Q: What are the target and the starting design, and how do they fit together?

A: The target is a Retrotransposon Copia-like N-terminal domain-containing protein from Pentapetalae: MLTNTMASSAPVPTNLHSHASSVPLLNGTNFSEWRENVEFTLGVLDLDLALTSEKPPELNDKSTKEDKELHKLWEKSNRLSLMFMRMTISANIKSSLLQRN

The starting design is an 89-residue minibinder: SPEIERDLDEIVRELQETLDLIDEFDRKFPGPSPEAIQQRDDVVDLLGAVALLIAAIRANDDDDERAILVELAKWLIKHLKRFARNLVN

Co-folded model of the target and the binder:
Amino acid sequence: MLTNTMASSAPVPTNLHSHASSVPLLNGTNFSEWRENVEFTLGVLDLDLALTSEKPPELNDKSTKEDKELHKLWEKSNRLSLMFMRMTISANIKSSLLQRN
Amino acid sequence: SPEIERDLDEIVRELQETLDLIDEFDRKFPGPSPEAIQQRDDVVDLLGAVALLIAAIRANDDDDERAILVELAKWLIKHLKRFARNLVN
Repeated sequence: MLTNTMASSAPVPTNLHSHASSVPLLNGTNFSEWRENVEFTLGVLDLDLALTSEKPPELNDKSTKEDKELHKLWEKSNRLSLMFMRMTISANIKSSLLQRN
Repeated sequence: SPEIERDLDEIVRELQETLDLIDEFDRKFPGPSPEAIQQRDDVVDLLGAVALLIAAIRANDDDDERAILVELAKWLIKHLKRFARNLVN
């Protein structure tokens, strides 16, 4: 009987750092393309909710299961989308500005 | 270009408003959670990037390049102000 060898192609959990590294470096001429890649990546990771919707109302004892799940997803999106923007924007902008001549 | 100068004035005003929100956060929440500290620090770092963009726009003589930098700064400060507001609220 053949045993399945551990394959490097097994599904990998989303890694924010790895996805940030795949976004093209920002420069003075590629903002539109860069913006589209950032927004697409956040959408694929389901992290764009906080960029496109208001903070949901505070939870209370009348909150439904759906209300609690939305709040959880929104909070995750808010934290991780900001971290993603920090990872892809700050370093890239500084590098791009230093290379302007 | 008058539109670029008007947009730059707006970016500067939005930057100051966002810094005021960070100052409000720092006064209102002594001893915040590690996660809130991280979010606050990320916003502050990105506000530094907006300041660099403002300086680059002011130094640039090419209106086409200035327009690109203005669009980036406008997009960035819009999101940073929202993140800062979320920290306070």

Every structure and outcome here comes from computation, with nothing measured by assay. The binder's second helix lays Val43, Leu46, Ala49, Leu52 and Leu53 along target Leu82, Met85, Ile89, Ile93 and Leu97, while its Asp42 and Asp45 pair with target Arg86 and Lys94. Its third helix sets Leu72 and Trp75 against target Phe31 and Trp34, and Phe83 against target Leu51, Leu82 and Met85. Each step makes replacements in the parent, the best binder design so far.

Q: Would A49I/E65A/F83D be a stronger or a weaker candidate?

A: Much weaker, the prediction says, so the parent stays. No reliable pose emerges. Replacing Phe83 with a charge beside target Leu51, Leu82 and Met85 is a plausible cause, though Glu65's salt bridge to target Arg100 also goes and position 49 grows bulkier.

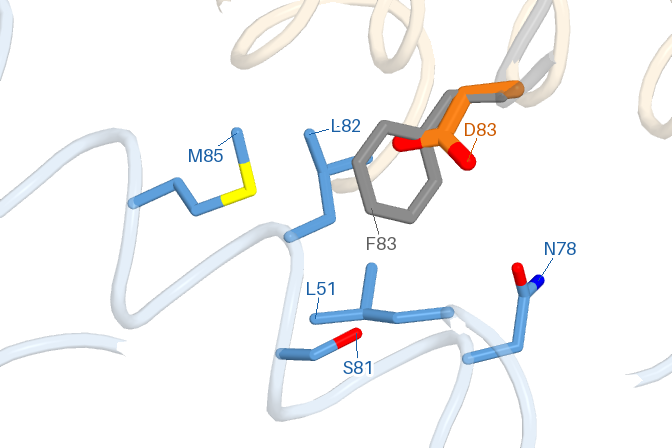
F83D laid onto the earlier design's pose near target Leu51, Leu82 and Met85, with the old side chain gray, the new orange and target residues blue. Each close-up shows one of several predicted models, with close polar atoms joined by dashes; the text goes by what most predictions agree on, which may be fewer bonds.

Q: With L52D/E65R/L72F, would the complex be more or less stable?

A: More stable in the model, making this the parent. Phe72 keeps leucine's contacts with target Leu26, Phe31 and Trp34 and adds Ile89 and Ile93. Asp52 largely leaves target Leu97, which binder Leu53 now meets. The extra hydrophobic contact may outweigh Arg65's like charge beside target Arg100, but no replacement is isolated.

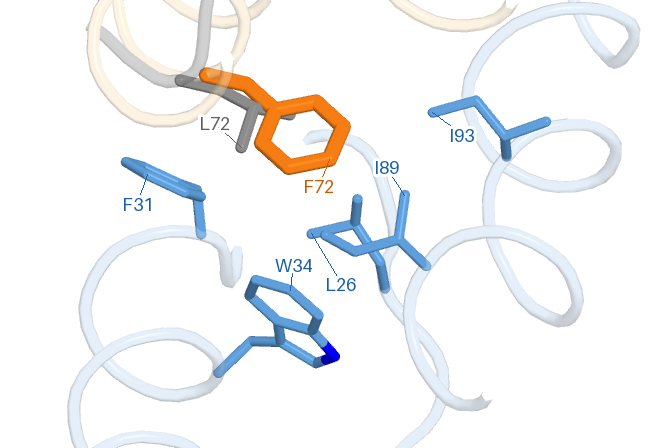
L72F with target Leu26, Phe31, Trp34, Ile89 and Ile93.

Q: Does R65E/L69F make the association less stable?

A: Yes, as predicted, and it is dropped. Glu65 restores the salt bridge to target Arg100, and Phe69 rests on target Leu97, which leucine only grazed. Binder Asn86 loses a hydrogen bond to target Asn78, but the contacts hardly explain the decline.

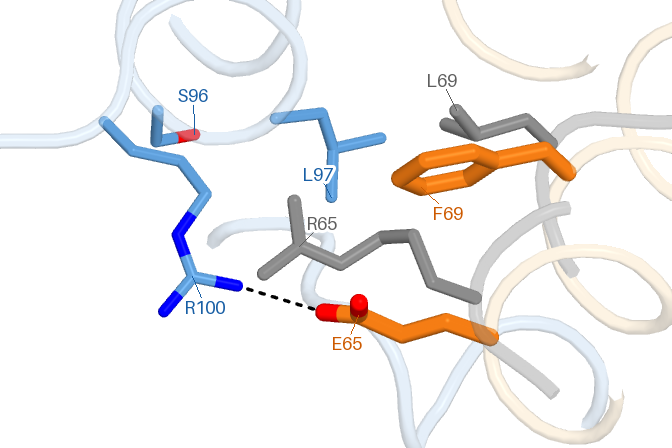
R65E/L69F with target Ser96, Leu97 and Arg100.

Q: Say F72M goes in. Gain, loss or no real change?

A: A predicted gain, and it carries forward. Met72 keeps only target Leu26 and Phe31, but binder Asp52 now meets target Lys94, Ala56 meets Leu97, and Arg65 hydrogen-bonds to the Gly28 backbone. A flexible chain may let the surrounding surfaces settle better than a ring does.

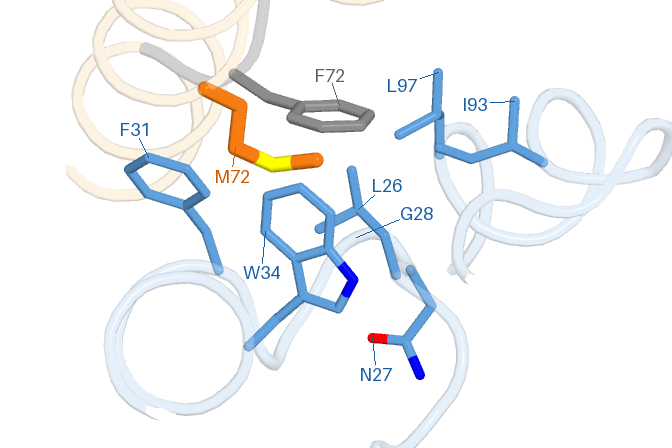
F72M with target Leu26, Phe31, Trp34 and Ile93.

Q: Is R65L/L76M/R82Y a stronger binder than the parent, or a weaker one?

A: Far weaker by prediction, with no dependable pose, so it is discarded. Arg65 was hydrogen-bonded to the backbone of target Gly28 and Leu97, and Arg82 to that of Ala50. Losing both anchors may be responsible, though Met76 could contribute.

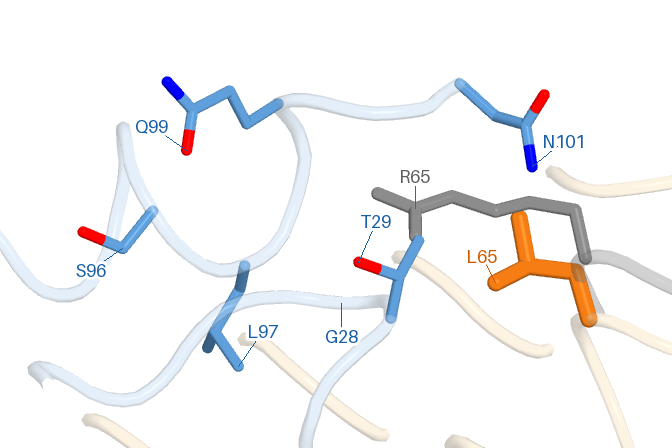
R65L with target Gly28, Ser96 and Leu97.

Q: Assume E35D is introduced. Is binding predicted to drop?

A: No, it is predicted to stay level, and the parent remains. The shorter Asp35 still touches target Arg79 without glutamate's salt bridge, suggesting that this pairing adds little.

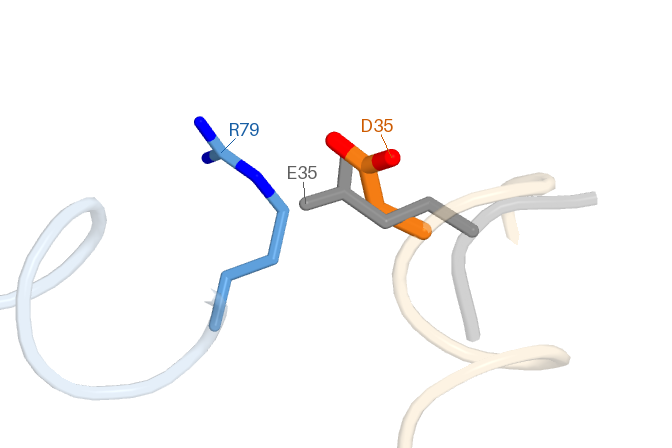
E35D with target Arg79.

Q: Would A49V/R85K make a stronger or a weaker candidate?

A: Stronger, the model suggests, and it becomes the parent. Val49 sits against target Ile93, which alanine only brushed, while neither residue at binder position 85 holds a steady contact. Binder Met72 gains target Leu97, and Arg82 gains Ala50 and Trp74. Valine filling a small hydrophobic gap is the likelier explanation, though it is not tested alone.

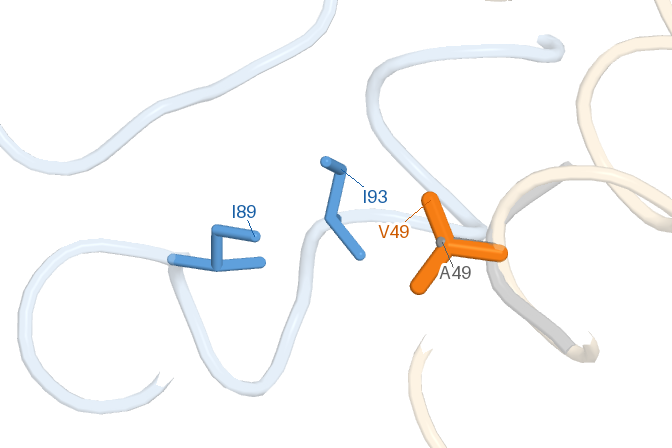
A49V with target Ile89 and Ile93.

Q: With M72Y, is the complex more or less stable?

A: Much less stable, as computed, so methionine stays. Tyr72 keeps target Leu26 and Phe31 but loses Ile93 and Leu97, and binder Arg82 loses its hold on target Trp74 and Asn78. A rigid ring with a polar tip probably fits this hydrophobic patch poorly.

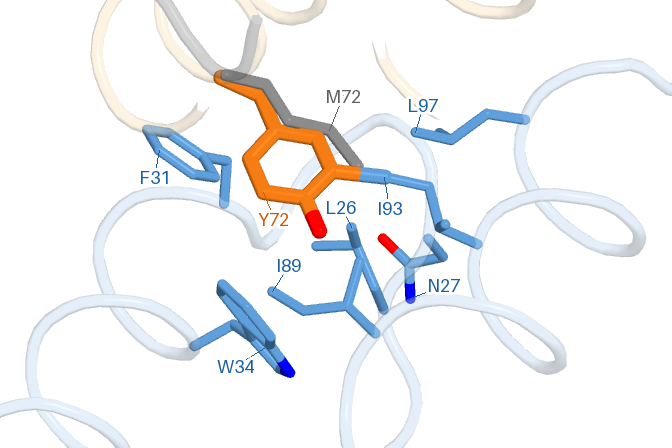
M72Y with target Leu26, Phe31, Ile93 and Leu97.

Q: Does D42N/M72A/H79F destabilize the association?

A: No, predicted stability is about the same, and the parent is kept. Ala72 retains only target Phe31. Asn42 adds a hydrogen bond to target Arg86, while Phe79 touches target Leu51 as histidine did, now joined by binder Phe83. These gains may offset the smaller residue at 72.

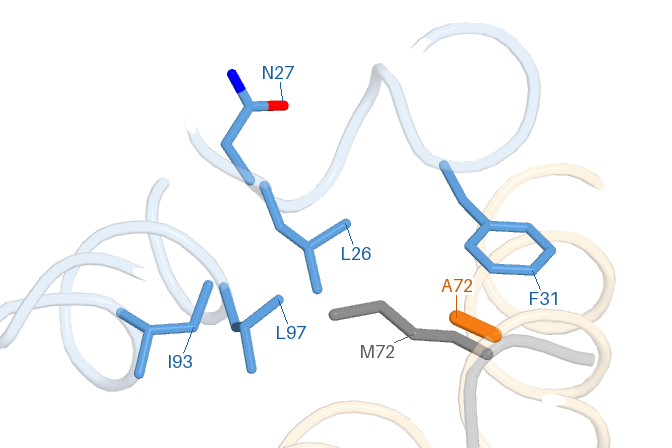
M72A with target Leu26, Phe31, Ile93 and Leu97.

Q: Say D52L/R65E is built in. Gain, loss or no real change?

A: A large predicted loss, so it is set aside. Leu52 adds target Leu97 and Leu98, but binder Ala56 and Met72 lose Leu97. Glu65 trades hydrogen bonds to the backbone of target Gly28 and Ser96 for a salt bridge to Arg100. Together they may unsettle the fit around target Leu97.

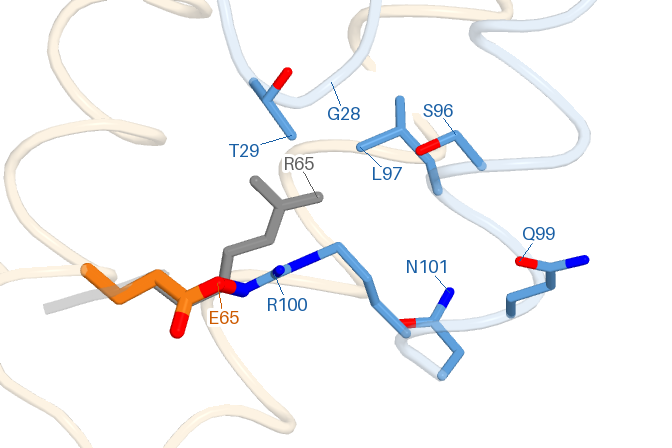
R65E with target Gly28, Ser96 and Arg100.

Q: Is R65D/F83I stronger or weaker than the parent?

A: Neither; predicted binding is equivalent, and the parent holds. Asp65 also trades the backbone bonds for target Arg100, so arginine is evidently not indispensable. Ile83 keeps target Leu82 but loses Asn78 and Met85, while binder Arg82 gains a hydrogen bond to target Ser81. The effects could be cancelling.

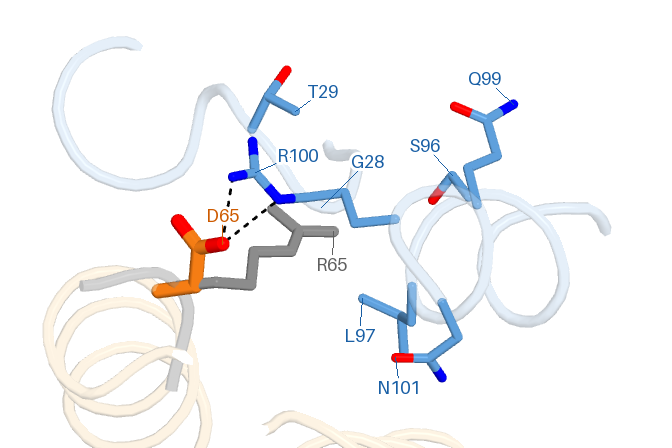
R65D with target Gly28, Ser96 and Arg100.

Q: Assuming L53Y, is binding predicted to drop?

A: Yes, it is predicted to fall, so leucine stays. Tyr53 keeps target Leu97, adds Ile93 and hydrogen-bonds to the Asn27 backbone. However, binder Met72 loses target Leu97, and Arg82 loses packing against Ala50 and Trp74. The ring may displace better contacts than it makes.

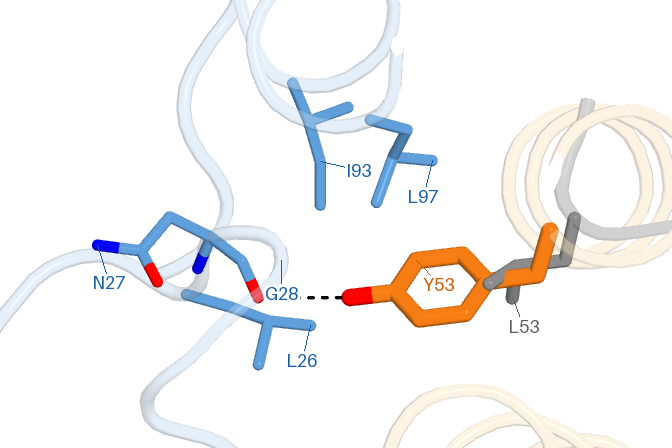
L53Y with target Asn27, Ile93 and Leu97.

Q: Would A56G/R65N be a stronger or a weaker candidate?

A: Weaker in the prediction, and it is not kept. Gly56 only skims target Leu97, which alanine rested on, and Asn65 lacks arginine's bonds to the target backbone. Lost reach may matter, as may glycine's tendency to loosen helices.

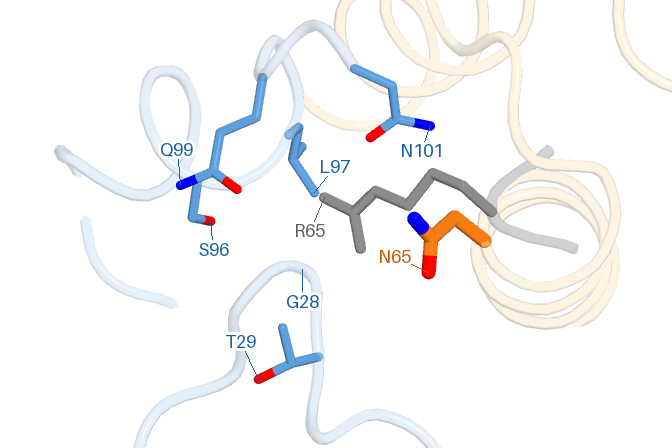
R65N with target Gly28, Ser96 and Asn101.

Q: With D52A/A56K, would the complex be more or less stable?

A: Less stable as modelled, leaving the parent in place. Ala52 moves from target Lys94 to Leu97 and Leu98, while Lys56 gives up Leu97 for a hydrogen bond to the Gln99 backbone. Binder Met72 also loses target Leu97, again suggesting that this cluster is easily disturbed.

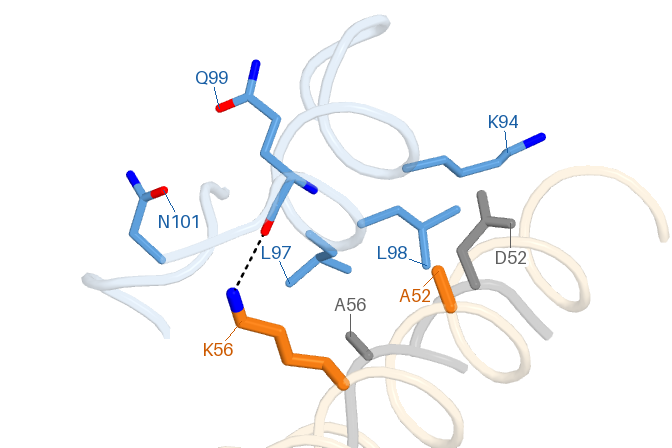
D52A/A56K with target Lys94, Leu97, Leu98 and Gln99.

Q: Does V49M/M72L make the association less stable?

A: Yes, the model expects so, and it is dropped. Met49 extends beyond target Ile93 to Ile89 and Ser90, while Leu72 gains target Trp34 but loses Ile93 and Leu97. Binder Asp52 and Leu53 lose their partners too, so either replacement may be shifting the helices.

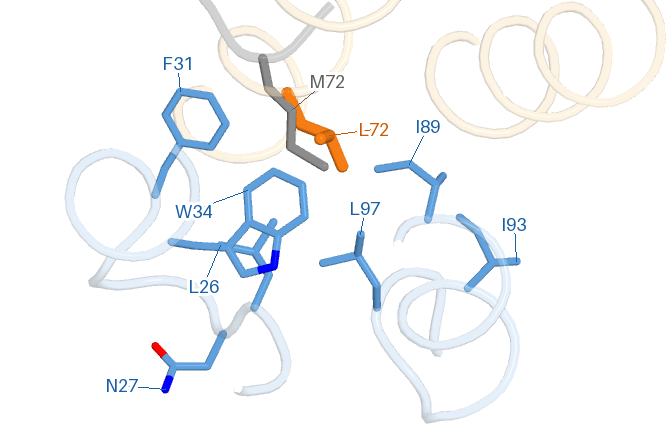
M72L with target Phe31, Trp34, Ile93 and Leu97.

Q: Say we introduce D52Q/L76Y. Gain, loss or no real change?

A: A large computed loss, so the parent stands. Unlike Leu76, Tyr76 engages target Trp34, Met85, Thr88 and Ile89. But Gln52 lets go of target Lys94, binder Val49 loses target Ile93, and Arg65 loses both backbone bonds. The ring may act as a wedge, though the lost charge could also matter.

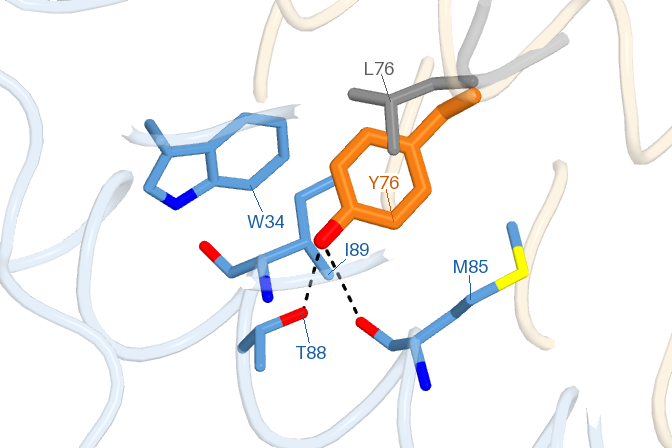
L76Y with target Trp34, Met85, Thr88 and Ile89.

Q: Is E35L/L53R/F83E stronger or weaker than the parent?

A: Much weaker by prediction, with no trustworthy pose, and it is discarded. Charges replace Leu53 beside target Leu97 and Phe83 beside target Leu82 and Met85, while Glu35's salt bridge goes. Burying charge is a likely cause, but the blame cannot be divided.

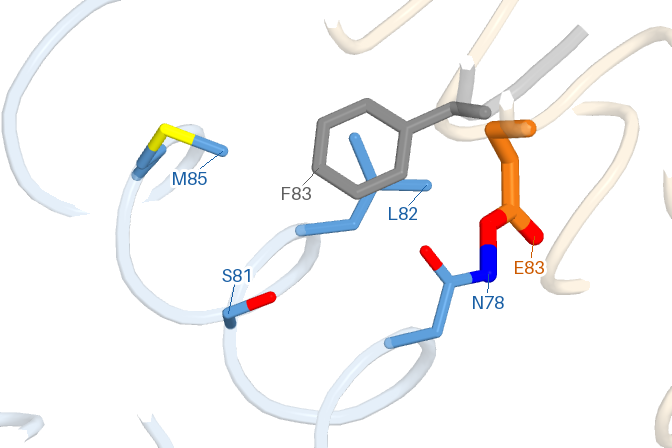
F83E with target Asn78, Ser81, Leu82 and Met85.

Q: Which design comes out best?

A: The one carrying A49V/L52D/E65R/L72M/R85K, predicted to bind far better than the start: SPEIERDLDEIVRELQETLDLIDEFDRKFPGPSPEAIQQRDDVVDLLGVVADLIAAIRANDDDDRRAILVEMAKWLIKHLKRFAKNLVN

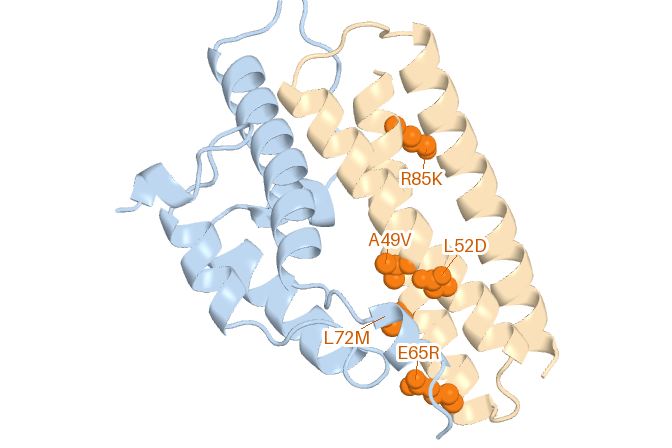
The final complex, with the target pale blue, the binder pale orange and side chains differing from the start as orange spheres.

Q: What does this target want from a binder?

A: The predictions favor modestly sized hydrophobic residues around target Ile93 and Leu97: binder Val49, Leu53, Ala56 and a flexible Met72, which also reaches target Leu26 and Phe31. Binder Trp75, never varied, covers target Phe31, Trp34 and Met85, and position 83 appears to need a hydrophobic side chain against target Leu82.

Around this core, they favor binder Asp52 near target Lys94, and Arg65 and Arg82 bonding to the target backbone, although Asp65 is tolerated in one combination. Binder Glu35 and Asp45 pair with target Arg79 and Arg86. The predictions disfavor tyrosine at 53 or 72 and, on evidence from combined replacements only, tyrosine at 76 and charges at 53 or 83. A new contact seems worthwhile only if the rest of the interface stays seated.